Q: The target is arginase from Halobacteriovorax, with this sequence: MKEDIKDIQTQLDKRAASKLRIEPLNDFKNSNLKNIFILSESDLGVVRNGGRRGAAFGPKAIVNTLLKMTTHKQKENGLKSIRSLQPYTPFTQQQSEDISSITEILKSYTYSHICHLGGGHDHIYPLLKALNTRTNKIAVINIDAHLDTRTDLETHSGTPFRQFANEVEGDFKLIQLGIHDFANEISNYTPLNKSEMEIYSVSQLRKETSNFTAVQAFMDKVTQDLCEFTIILSLDCDAISSQSMEAVSAVNHNGLELSFVRDIFSWYYSLDQKQKFCGIYEYNPIFDNLSNKGARALASLIEPFL

The starting minibinder is: GDDDRDDRALERTIARRVRKVLAKSGSLEALKEAVRSYPEEDIWRVLRVLARRLRRRGDEDLLEELIASF

The two are predicted to dock like this:
Amino acid sequence: MKEDIKDIQTQLDKRAASKLRIEPLNDFKNSNLKNIFILSESDLGVVRNGGRRGAAFGPKAIVNTLLKMTTHKQKENGLKSIRSLQPYTPFTQQQSEDISSITEILKSYTYSHICHLGGGHDHIYPLLKALNTRTNKIAVINIDAHLDTRTDLETHSGTPFRQFANEVEGDFKLIQLGIHDFANEISNYTPLNKSEMEIYSVSQLRKETSNFTAVQAFMDKVTQDLCEFTIILSLDCDAISSQSMEAVSAVNHNGLELSFVRDIFSWYYSLDQKQKFCGIYEYNPIFDNLSNKGARALASLIEPFL
Amino acid sequence: GDDDRDDRALERTIARRVRKVLAKSGSLEALKEAVRSYPEEDIWRVLRVLARRLRRRGDEDLLEELIASF
């Protein structure tokens, strides 16, 4: 009896040891963590933009899928939820609190990679503001069907890059990958304040990137002048073809292939930049396939680099 | 694996409960009560099952109100 129970526990321990390990950040004391997941569990910016509710649940659904994956890596991942479900705090106050929380994490963990899981795409703004306390040269590679540079007076999930450009200290460069003209009002193309923006449509990317090597060469070319910049990778899930990702507010039937997005992730994590910053936004698990098709697609992008 | 099997078992249980609630009343308050009976980490799973059924019935407005409650 006792030895049979011990044998069962030993096998359960072995299976647990082969799974990704993601633990609350408070359980690590001065640990040299490889990666920290920051969870922003709010879709208030999506609602303000007239979008479909549910992205607030995205971070936990993604983490749940990651926790089921077998790994050949023995690195520990920290996790911090900086924004909980159903907040009653006004939107702009939420952003200010999130800036403070992320800034504190960045001060404490200067070498850990950051994987920021939103909510709506508005959550990229607090991340960029927190990073601007450490560097005055910020470049974002944004994978998105939308520019997220709307000129609206009220801020929301469609305004984060214009909001940041109006407030940045130093240089801000924005490289937009996967843009559809039909998804963007003409005013979204208005030049950013103090900032450079380069736009690459899905059609243009398909002409220039036919395989992994072509993706690497393309990205090296478009970033060749960014050696002094801190480069952030930002993914809006609506950039991805509906064959892989239908769990978004605006389904994109003519979006980017998942393999292309994975090749961008491979390029990014191979950069000679000590600390990587990746934001993943707009995933809505309420509208995902019951097999977790969308969450599995995202987990496949994230897990190789943890 | 075993994790996938556990999820499928949970989702079958959710689907059974959702079917009963919809057959009985299907009111917003009955649906909210059903969702709230689950742990917070599972609410999105319940909402997902409900979303499929409510959309098939054409009850999009009810679904939006339900999600907004959480």
């Amino acid at each position: 009896m006792k030895e049979d129970i011990k044998d069962i526990q030993t096998q359960l321990d072995k299976r647990a040891a082969s799974k990704l390990r993601i633990e609350p950040l408070n359980d690590f004391k001065n640990s040299n963590l490889k990666n920290i997941f920051i969870l922003s569990e709010s879709d208030l910016g999506v609602v303000r933009n007239g979008g479909r509710r549910g992205a607030a649940f995205g971070p936990k659904a993604i983490v749940n899928t990651l926790l089921k994956m077998t790994t050949h890596k023995q690195k520990e991942n920290g996790l911090k939820s900086i924004r909980s479900l159903q907040p009653y705090t006004p939107f702009t106050q939420q952003q200010s609190e999130d800036i403070s929380s992320i800034t504190e994490i960045l001060k404490s963990y200067t070498y850990s990679h950051i994987c920021h899981l939103g909510g709506g795409h508005d959550h990229i703004y607090p991340l960029l503001k927190a990073l601007n306390t450490r560097t005055n040269k910020i470049a974002v590679i944004n994978i998105d069907a939308h520019l997220d540079t709307r000129t609206d007076l009220e801020t929301h999930s469609g305004t984060p890059f214009r909001q940041f450009a109006n407030e940045v200290e130093g240089d801000f460069k924005l490289i937009q990958l996967g843009i559809h003209d039909f998804a963007n009002e003409i005013s979204n193309y208005t030049p950013l304040n103090k900032s450079e923006m380069e736009i690459y449509s899905v059609s243009q990317l398909r002409k220039e990137t036919s395989n992994f090597t072509a993706v690497q060469a393309f990205m090296d070319k478009v970033t060749q002048d960014l050696c002094e910049f801190t480069i952030i990778l930002s993914l809006d899930c609506d950039a991805i073809s509906s064959q892989s990702m239908e769990a978004v507010s605006a389904v994109n039937h003519n979006g980017l292939e998942l393999s292309f997005v994975r090749d961008i992730f491979s390029w990014y994590y191979s950069l000679d930049q000590k600390q990587k910053f990746c934001g993943i936004y707009e995933y809505n698990p309420i509208f995902d396939n019951l097999s977790n098709k969308g969450a599995r697609a995202l987990a496949s992008l994230i897990e190789p680099f943890l | 694996g075993d994790d996938d099997r556990d999820d499928r078992a949970l989702e079958r249980t959710i689907a059974r409960r959702v079917r009963k609630v919809l057959a009985k009343s299907g009111s917003l308050e009955a649906l909210k009560e059903a969702v709230r009976s689950y742990p917070e980490e599972d609410i999105w799973r319940v909402l997902r099952v409900l979303a499929r059924r409510l959309r098939r019935r054409g009850d999009e407005d009810l679904l939006e109100e339900l999600i907004a409650s959480f």

A: All structures and binding effects here come from computation, not measurement.

Q: The first variant makes the binder replacements L47P and F70Y. L47 rests against target F57 and I286, while F70 grazes target F57 and L85. Is predicted binding increased, decreased or unchanged?

A: Greatly decreased, and no reliable bound arrangement emerges. Proline probably disrupts the binder's third helix, which supplies much of the interface, though F70Y may contribute.

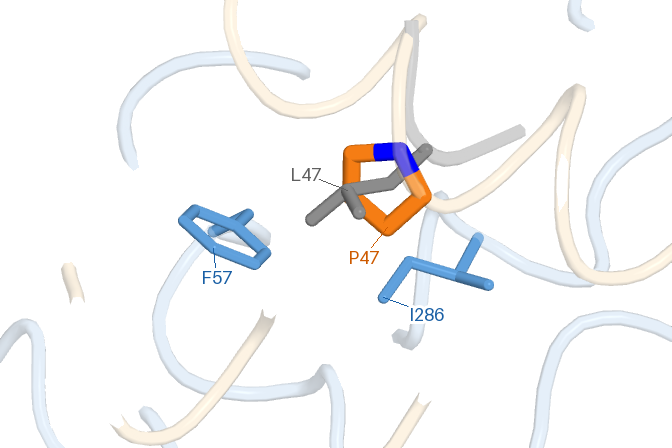
L47P beside target F57 and I286, with the old side chain gray, the new one orange and target residues blue. Throughout, dashed lines are the polar contacts of just the one model drawn; the discussion ignores those that don't recur across predictions.

Q: Would you expect R45L, L63F, S69D and F70S to loosen the binder's hold? R45 hydrogen-bonds to target N64 near the like-charged K68, L63 meets target F287, and S69 and F70 make little contact.

A: Yes, the predicted hold loosens sharply. F63 still meets target F287 and S70 grazes target R53, but L45 and D69 have no steady partner. Binder R48 and R55 also come away from target L290 and F287, respectively. The missing hydrogen bond to N64 is one plausible cause.

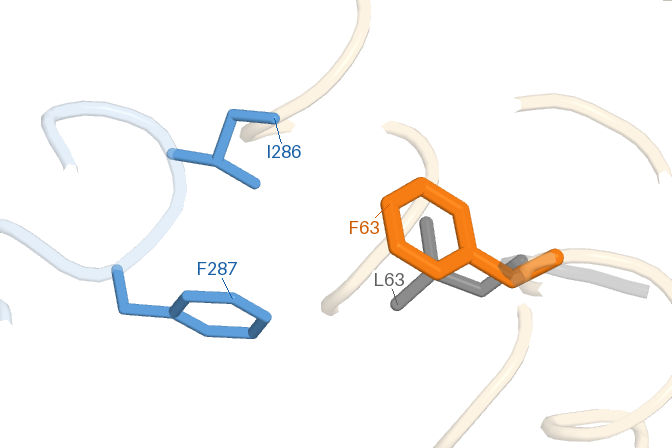
L63F with target I286 and F287.

Q: Are D3V, D7K, R52Q and S69D expected to increase affinity? D3 touches target K68, D7 forms a salt bridge with it, binder R52 lies against target L290, and S69 has no partner.

A: No, a decrease is expected. Q52 keeps its contact, but V3 loses target K68, and the R45 bond to target N64 disappears. K7 sets a positive charge against K68, likely turning attraction into repulsion.

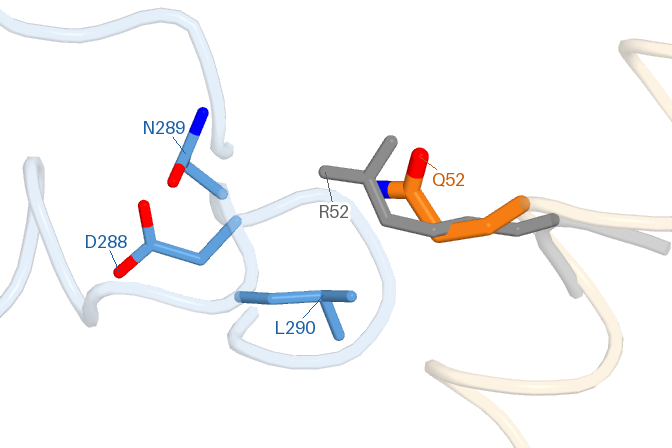
R52Q with target D288, N289 and L290.

Q: Would you keep or drop a variant with R48K and I67F? R48 contacts target I286 and L290 and hydrogen-bonds to N292 and the N289 backbone. I67 sits against target R53, I286 and F287.

A: Drop it; predicted binding suffers badly. K48 retains arginine's partners, whereas F67 loses target R53 and binder L63 leaves target F287. The bulkier ring may crowd this patch, although a cost from lysine cannot be excluded.

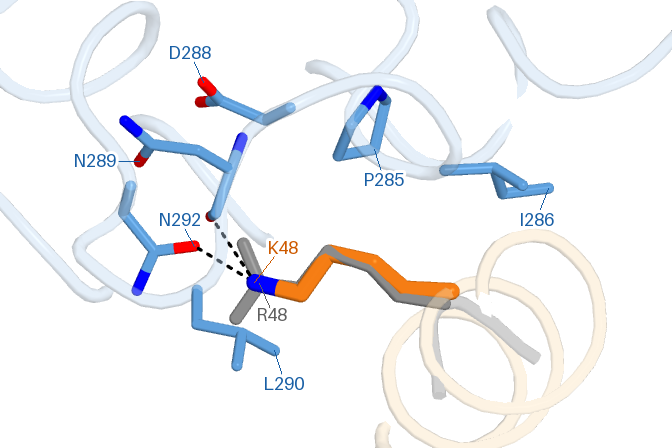
R48K with target P285, I286, D288, N289, L290 and N292.

Q: Suppose someone swaps in D7Q and W44I, where D7 pairs with target K68 and W44 covers target F57, A61 and P285. Is that an upgrade?

A: No, a large predicted downgrade. Q7 only brushes K68, and I44 no longer reaches A61. New contacts, including a salt bridge from binder E40 to target K60, apparently cannot make up for the lost charge and broad ring.

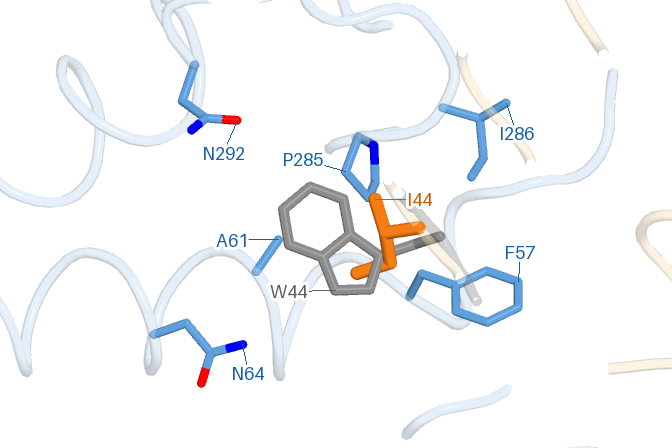
W44I with target F57, A61, N64, P285, I286 and N292.

Q: How would you classify the effect of D3A, A51G, D59E and E64Q? D3 touches target K68, A51 skims target I286 and F287, D59 has no partner, and E64 skims target R52 and R53.

A: Predicted binding is essentially unchanged. Q64 settles against both target arginines and bonds to the R53 backbone, while G51 has no steady contact and binder I67 loses target F287. Gains and losses may cancel.

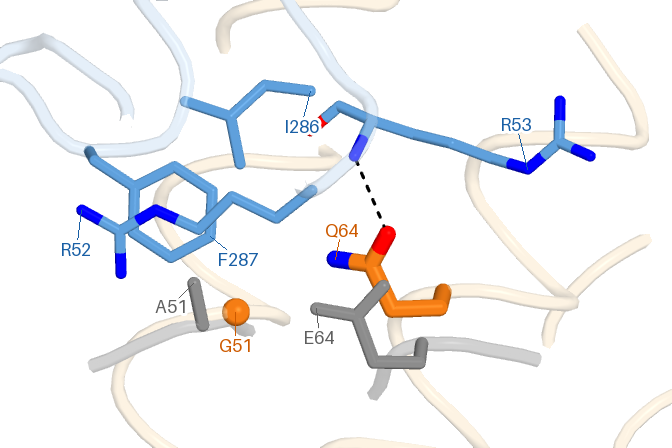
E64Q and A51G with target R52, R53, I286 and F287.

Q: Would W44H, R48Q, A51I and E64R loosen the hold? W44 covers the target's F57 patch and R48 grips its loop from I286 to N292, while A51 and E64 touch only lightly.

A: Yes, the modelled hold is far weaker, with no dependable placement of the binder. Shrinking W44 or enlarging A51 could be responsible, but there are no trustworthy contacts to settle it.

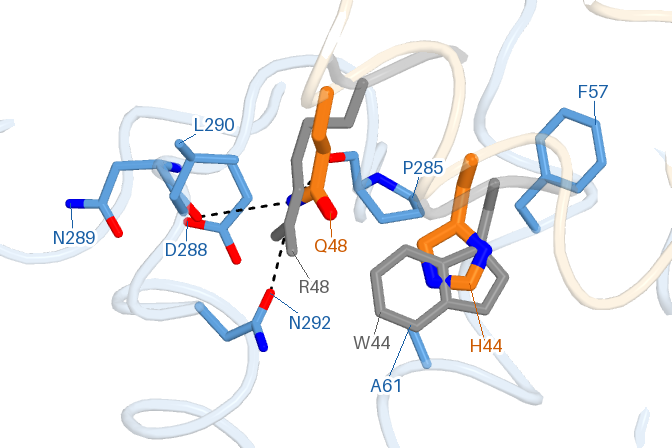
R48Q and W44H with target F57, A61, P285, N289, L290 and N292.

Q: Should E40D with L47M raise affinity? E40 leans on target L85, and L47 on target F57 and I286.

A: No, a large decrease is expected. D40 just reaches target K60. M47 keeps both partners, yet the binder shifts: I43 leaves target F57, and L63 and I67 leave target F287. This suggests that side-chain shape matters even when the chemistry stays similar.

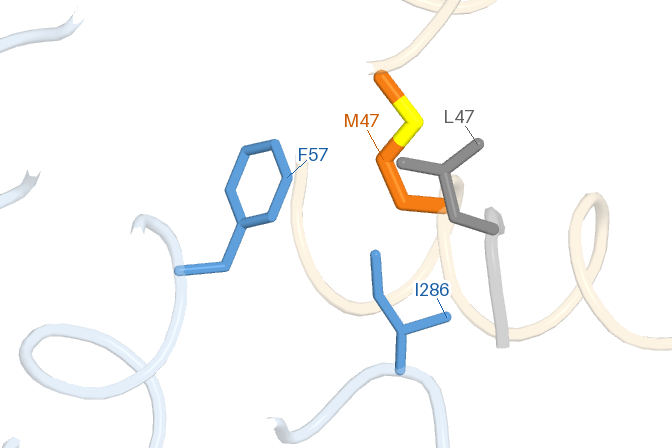
L47M with target F57 and I286.

Q: Keep or drop E40N with W44I? These alter the contacts with target L85 and with target F57, A61 and P285.

A: Drop it; computed binding falls steeply, and the binder finds no convincing position. Every variant that shrinks W44 has fared poorly, hinting that its large ring is needed, though other replacements always accompany it.

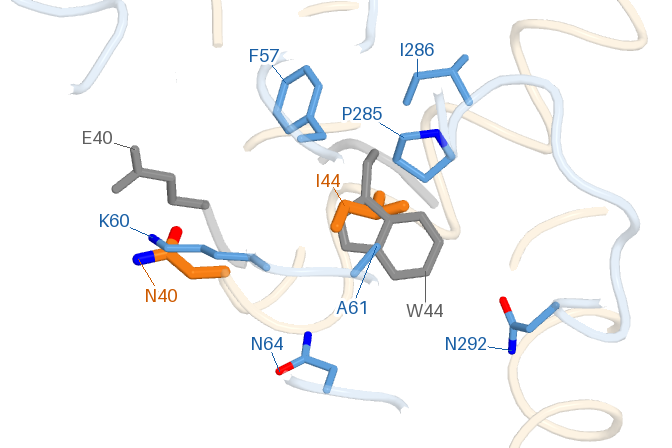
W44I and E40N with target F57, K60, A61, N64 and P285.

Q: Would swapping in R48Q and R52H be an upgrade? Both binder arginines touch target L290, and R48 also meets target I286 and bonds to N292 and the N289 backbone.

A: Yes, a predicted upgrade, and this becomes the current lead. Q48 trades the N289 bond for one to the target P285 backbone and keeps its other partners, while H52 stays on L290. Binder W44 gains target N64 and N292, and A51 closes on target I286. Shorter, largely neutral side chains may let the helix seat more snugly, but the credit belongs to the pair.

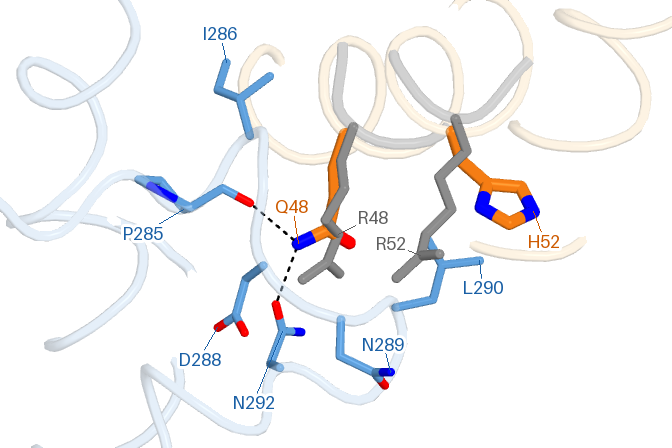
R48Q and R52H with target P285, I286, D288, N289, L290 and N292.

Q: Classify E40D with R45S on that lead. E40 now grazes target K60, and R45 bonds to target N64 near K68.

A: Predicted binding is greatly decreased. Neither new residue holds a contact, and salt bridges from binder D3 and D4 to target K19 and R296 do not compensate. As with R45L, arginine's hydrogen bond seems to outweigh any repulsion from K68.

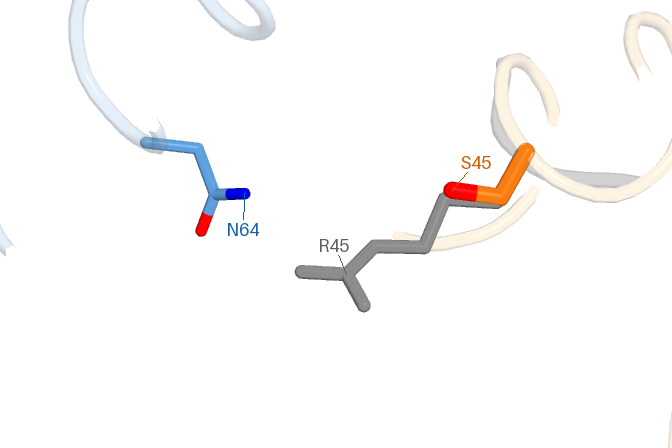
R45S with target N64.

Q: Would you expect I67L and A68E to loosen the hold? I67 contacts target R53, I286 and F287, and A68 brushes R53.

A: No, the predicted hold is about the same, so the current lead stays. L67 loses R53 but keeps I286 and F287, and E68 still only brushes R53. Leucine probably preserves the hydrophobic fit because it matches isoleucine in size.

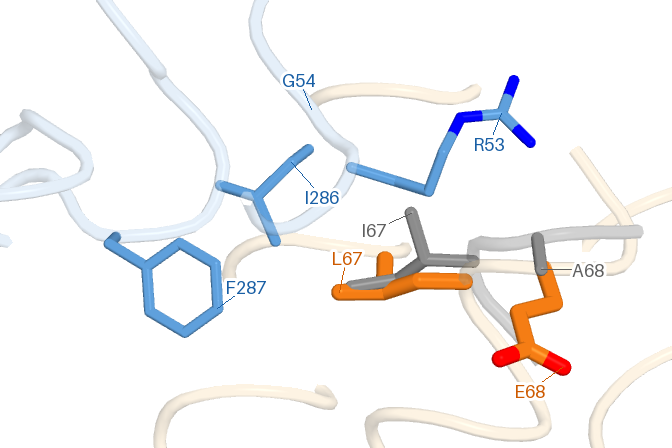
I67L and A68E with target R53, G54, I286 and F287.

Q: Is higher affinity expected from D7K, E40I, L47Y and L63F? On the target, D7 pairs with K68, E40 grazes K60, L47 spans F57 and I286, and L63 meets F287.

A: No, a large decrease is expected. K7 bonds to target N64, but the salt bridge and R45's bond to N64 vanish. Y47 and Q48 both lose target I286, perhaps because tyrosine is too bulky. New contacts from binder F70 to target R53, G54 and F57 do not rescue it.

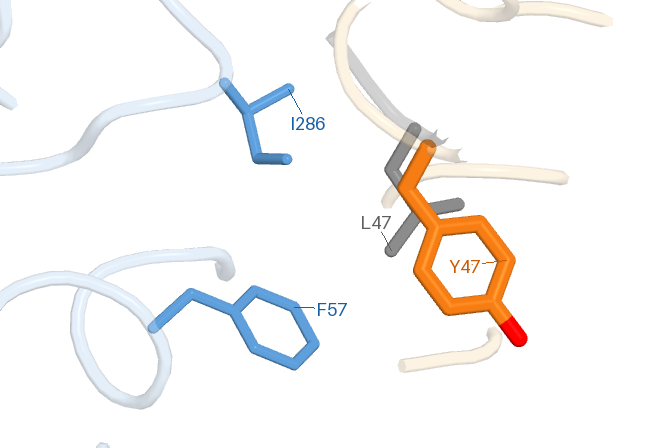
L47Y with target F57 and I286.

Q: Would you keep a variant with D2S, I43T, V49H and A51G? D2 has no partner, I43 touches target F57, V49 skims target L290, and A51 rests on target I286.

A: Keep it; predicted binding improves, making it the current lead. T43 retains F57, H49 lies against L290, and S2 and G51 make no steady contact. Binder R55 gains a bond to the target I286 backbone, although W44 loses target P285 and Q48 loses I286. The new bond and fuller cover of L290 may explain the gain, but no replacement is isolated.

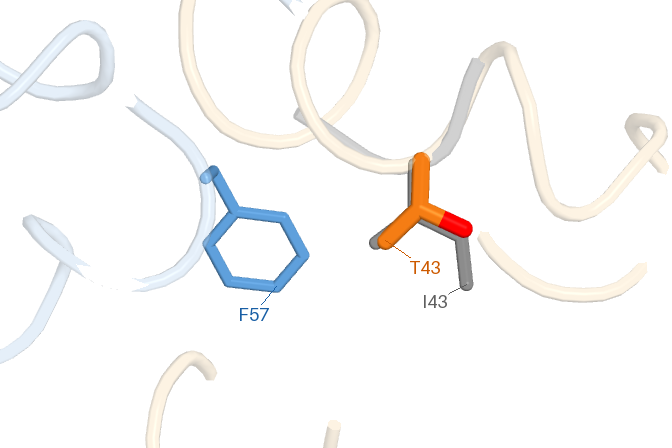
I43T with target F57.

Q: Suppose D7E, L47V, L63F and A68V go in. On the target, D7 pairs with K68, L47 spans F57 and I286, L63 meets F287, and A68 touches R53. An upgrade?

A: No, a major predicted downgrade. E7 and F63 keep their partners, but V68 loses R53, and both V47 and T43 lose F57. Valine is probably too short to span the patch, though L63F also recurs in poor variants.

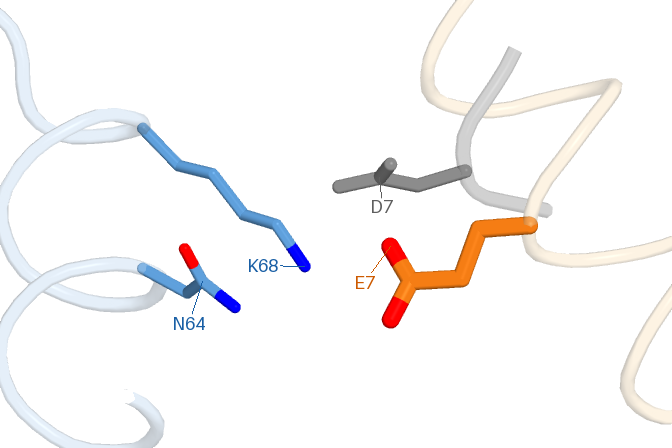
D7E with target N64 and K68.

Q: Do D7I and F70M increase binding, decrease it or leave it unchanged? D7 has its salt bridge to target K68, and F70 grazes target F57 and L85.

A: They decrease predicted binding. M70 keeps the same faint contacts, while I7 hardly reaches K68, so the lost charge pair is the likelier cause.

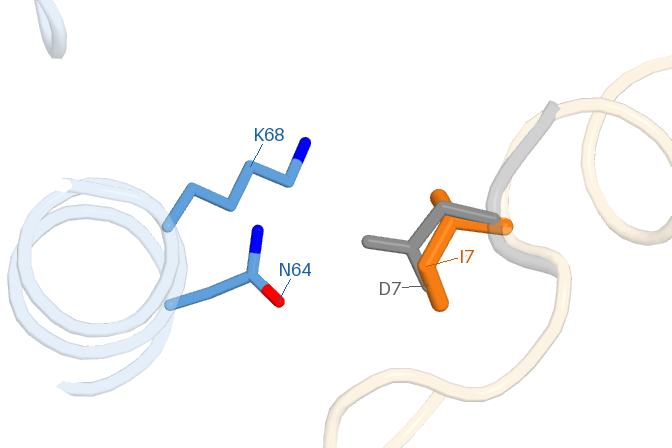
D7I with target N64 and K68.

Q: Would S27T and S69N loosen the hold? Neither serine has a lasting target contact.

A: No, the computed hold is essentially unchanged, and the current lead stays. The new residues also lack partners, which probably explains why they matter so little.

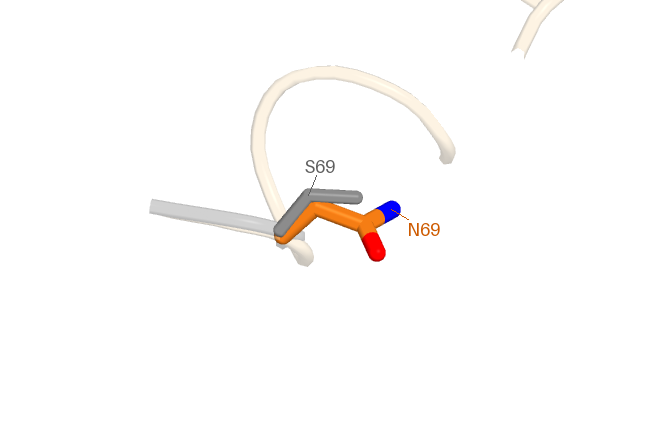
S69N, with no target residue near enough to draw.

Q: Which design is best overall?

A: The one carrying R48Q and R52H plus D2S, I43T, V49H and A51G. It is predicted to bind far better than the start, with a confidently modelled interface: GSDDRDDRALERTIARRVRKVLAKSGSLEALKEAVRSYPEEDTWRVLQHLGHRLRRRGDEDLLEELIASF

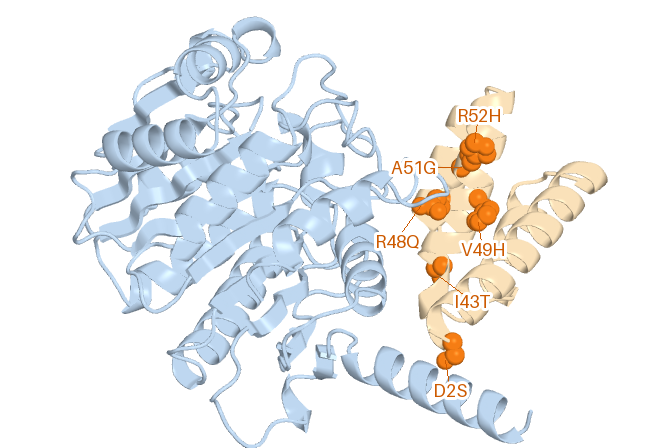
The final complex, with the target pale blue, the binder pale orange and side chains that differ from the start as orange spheres.

Q: What does this target want from a binder?

A: The predictions favor well-fitted hydrophobic cover of target F57, I286 and F287: tryptophan at binder position 44, leucine at 47 and 63, and isoleucine or leucine at 67. Around that core, they favor an acid at 7 for target K68, arginine at 45 for target N64, and arginine at 55 for the I286 backbone. Glutamine at 48 suits target N292 and the P285 backbone, histidines at 49 and 52 cover target L290, and threonine at 43 suffices beside F57.

They argue against proline in the third helix, a smaller residue at 44, reshaping L47, phenylalanine at 63 or 67, and removing the charge at 7 or 45. Because every variant combines replacements, each of these preferences remains an inference.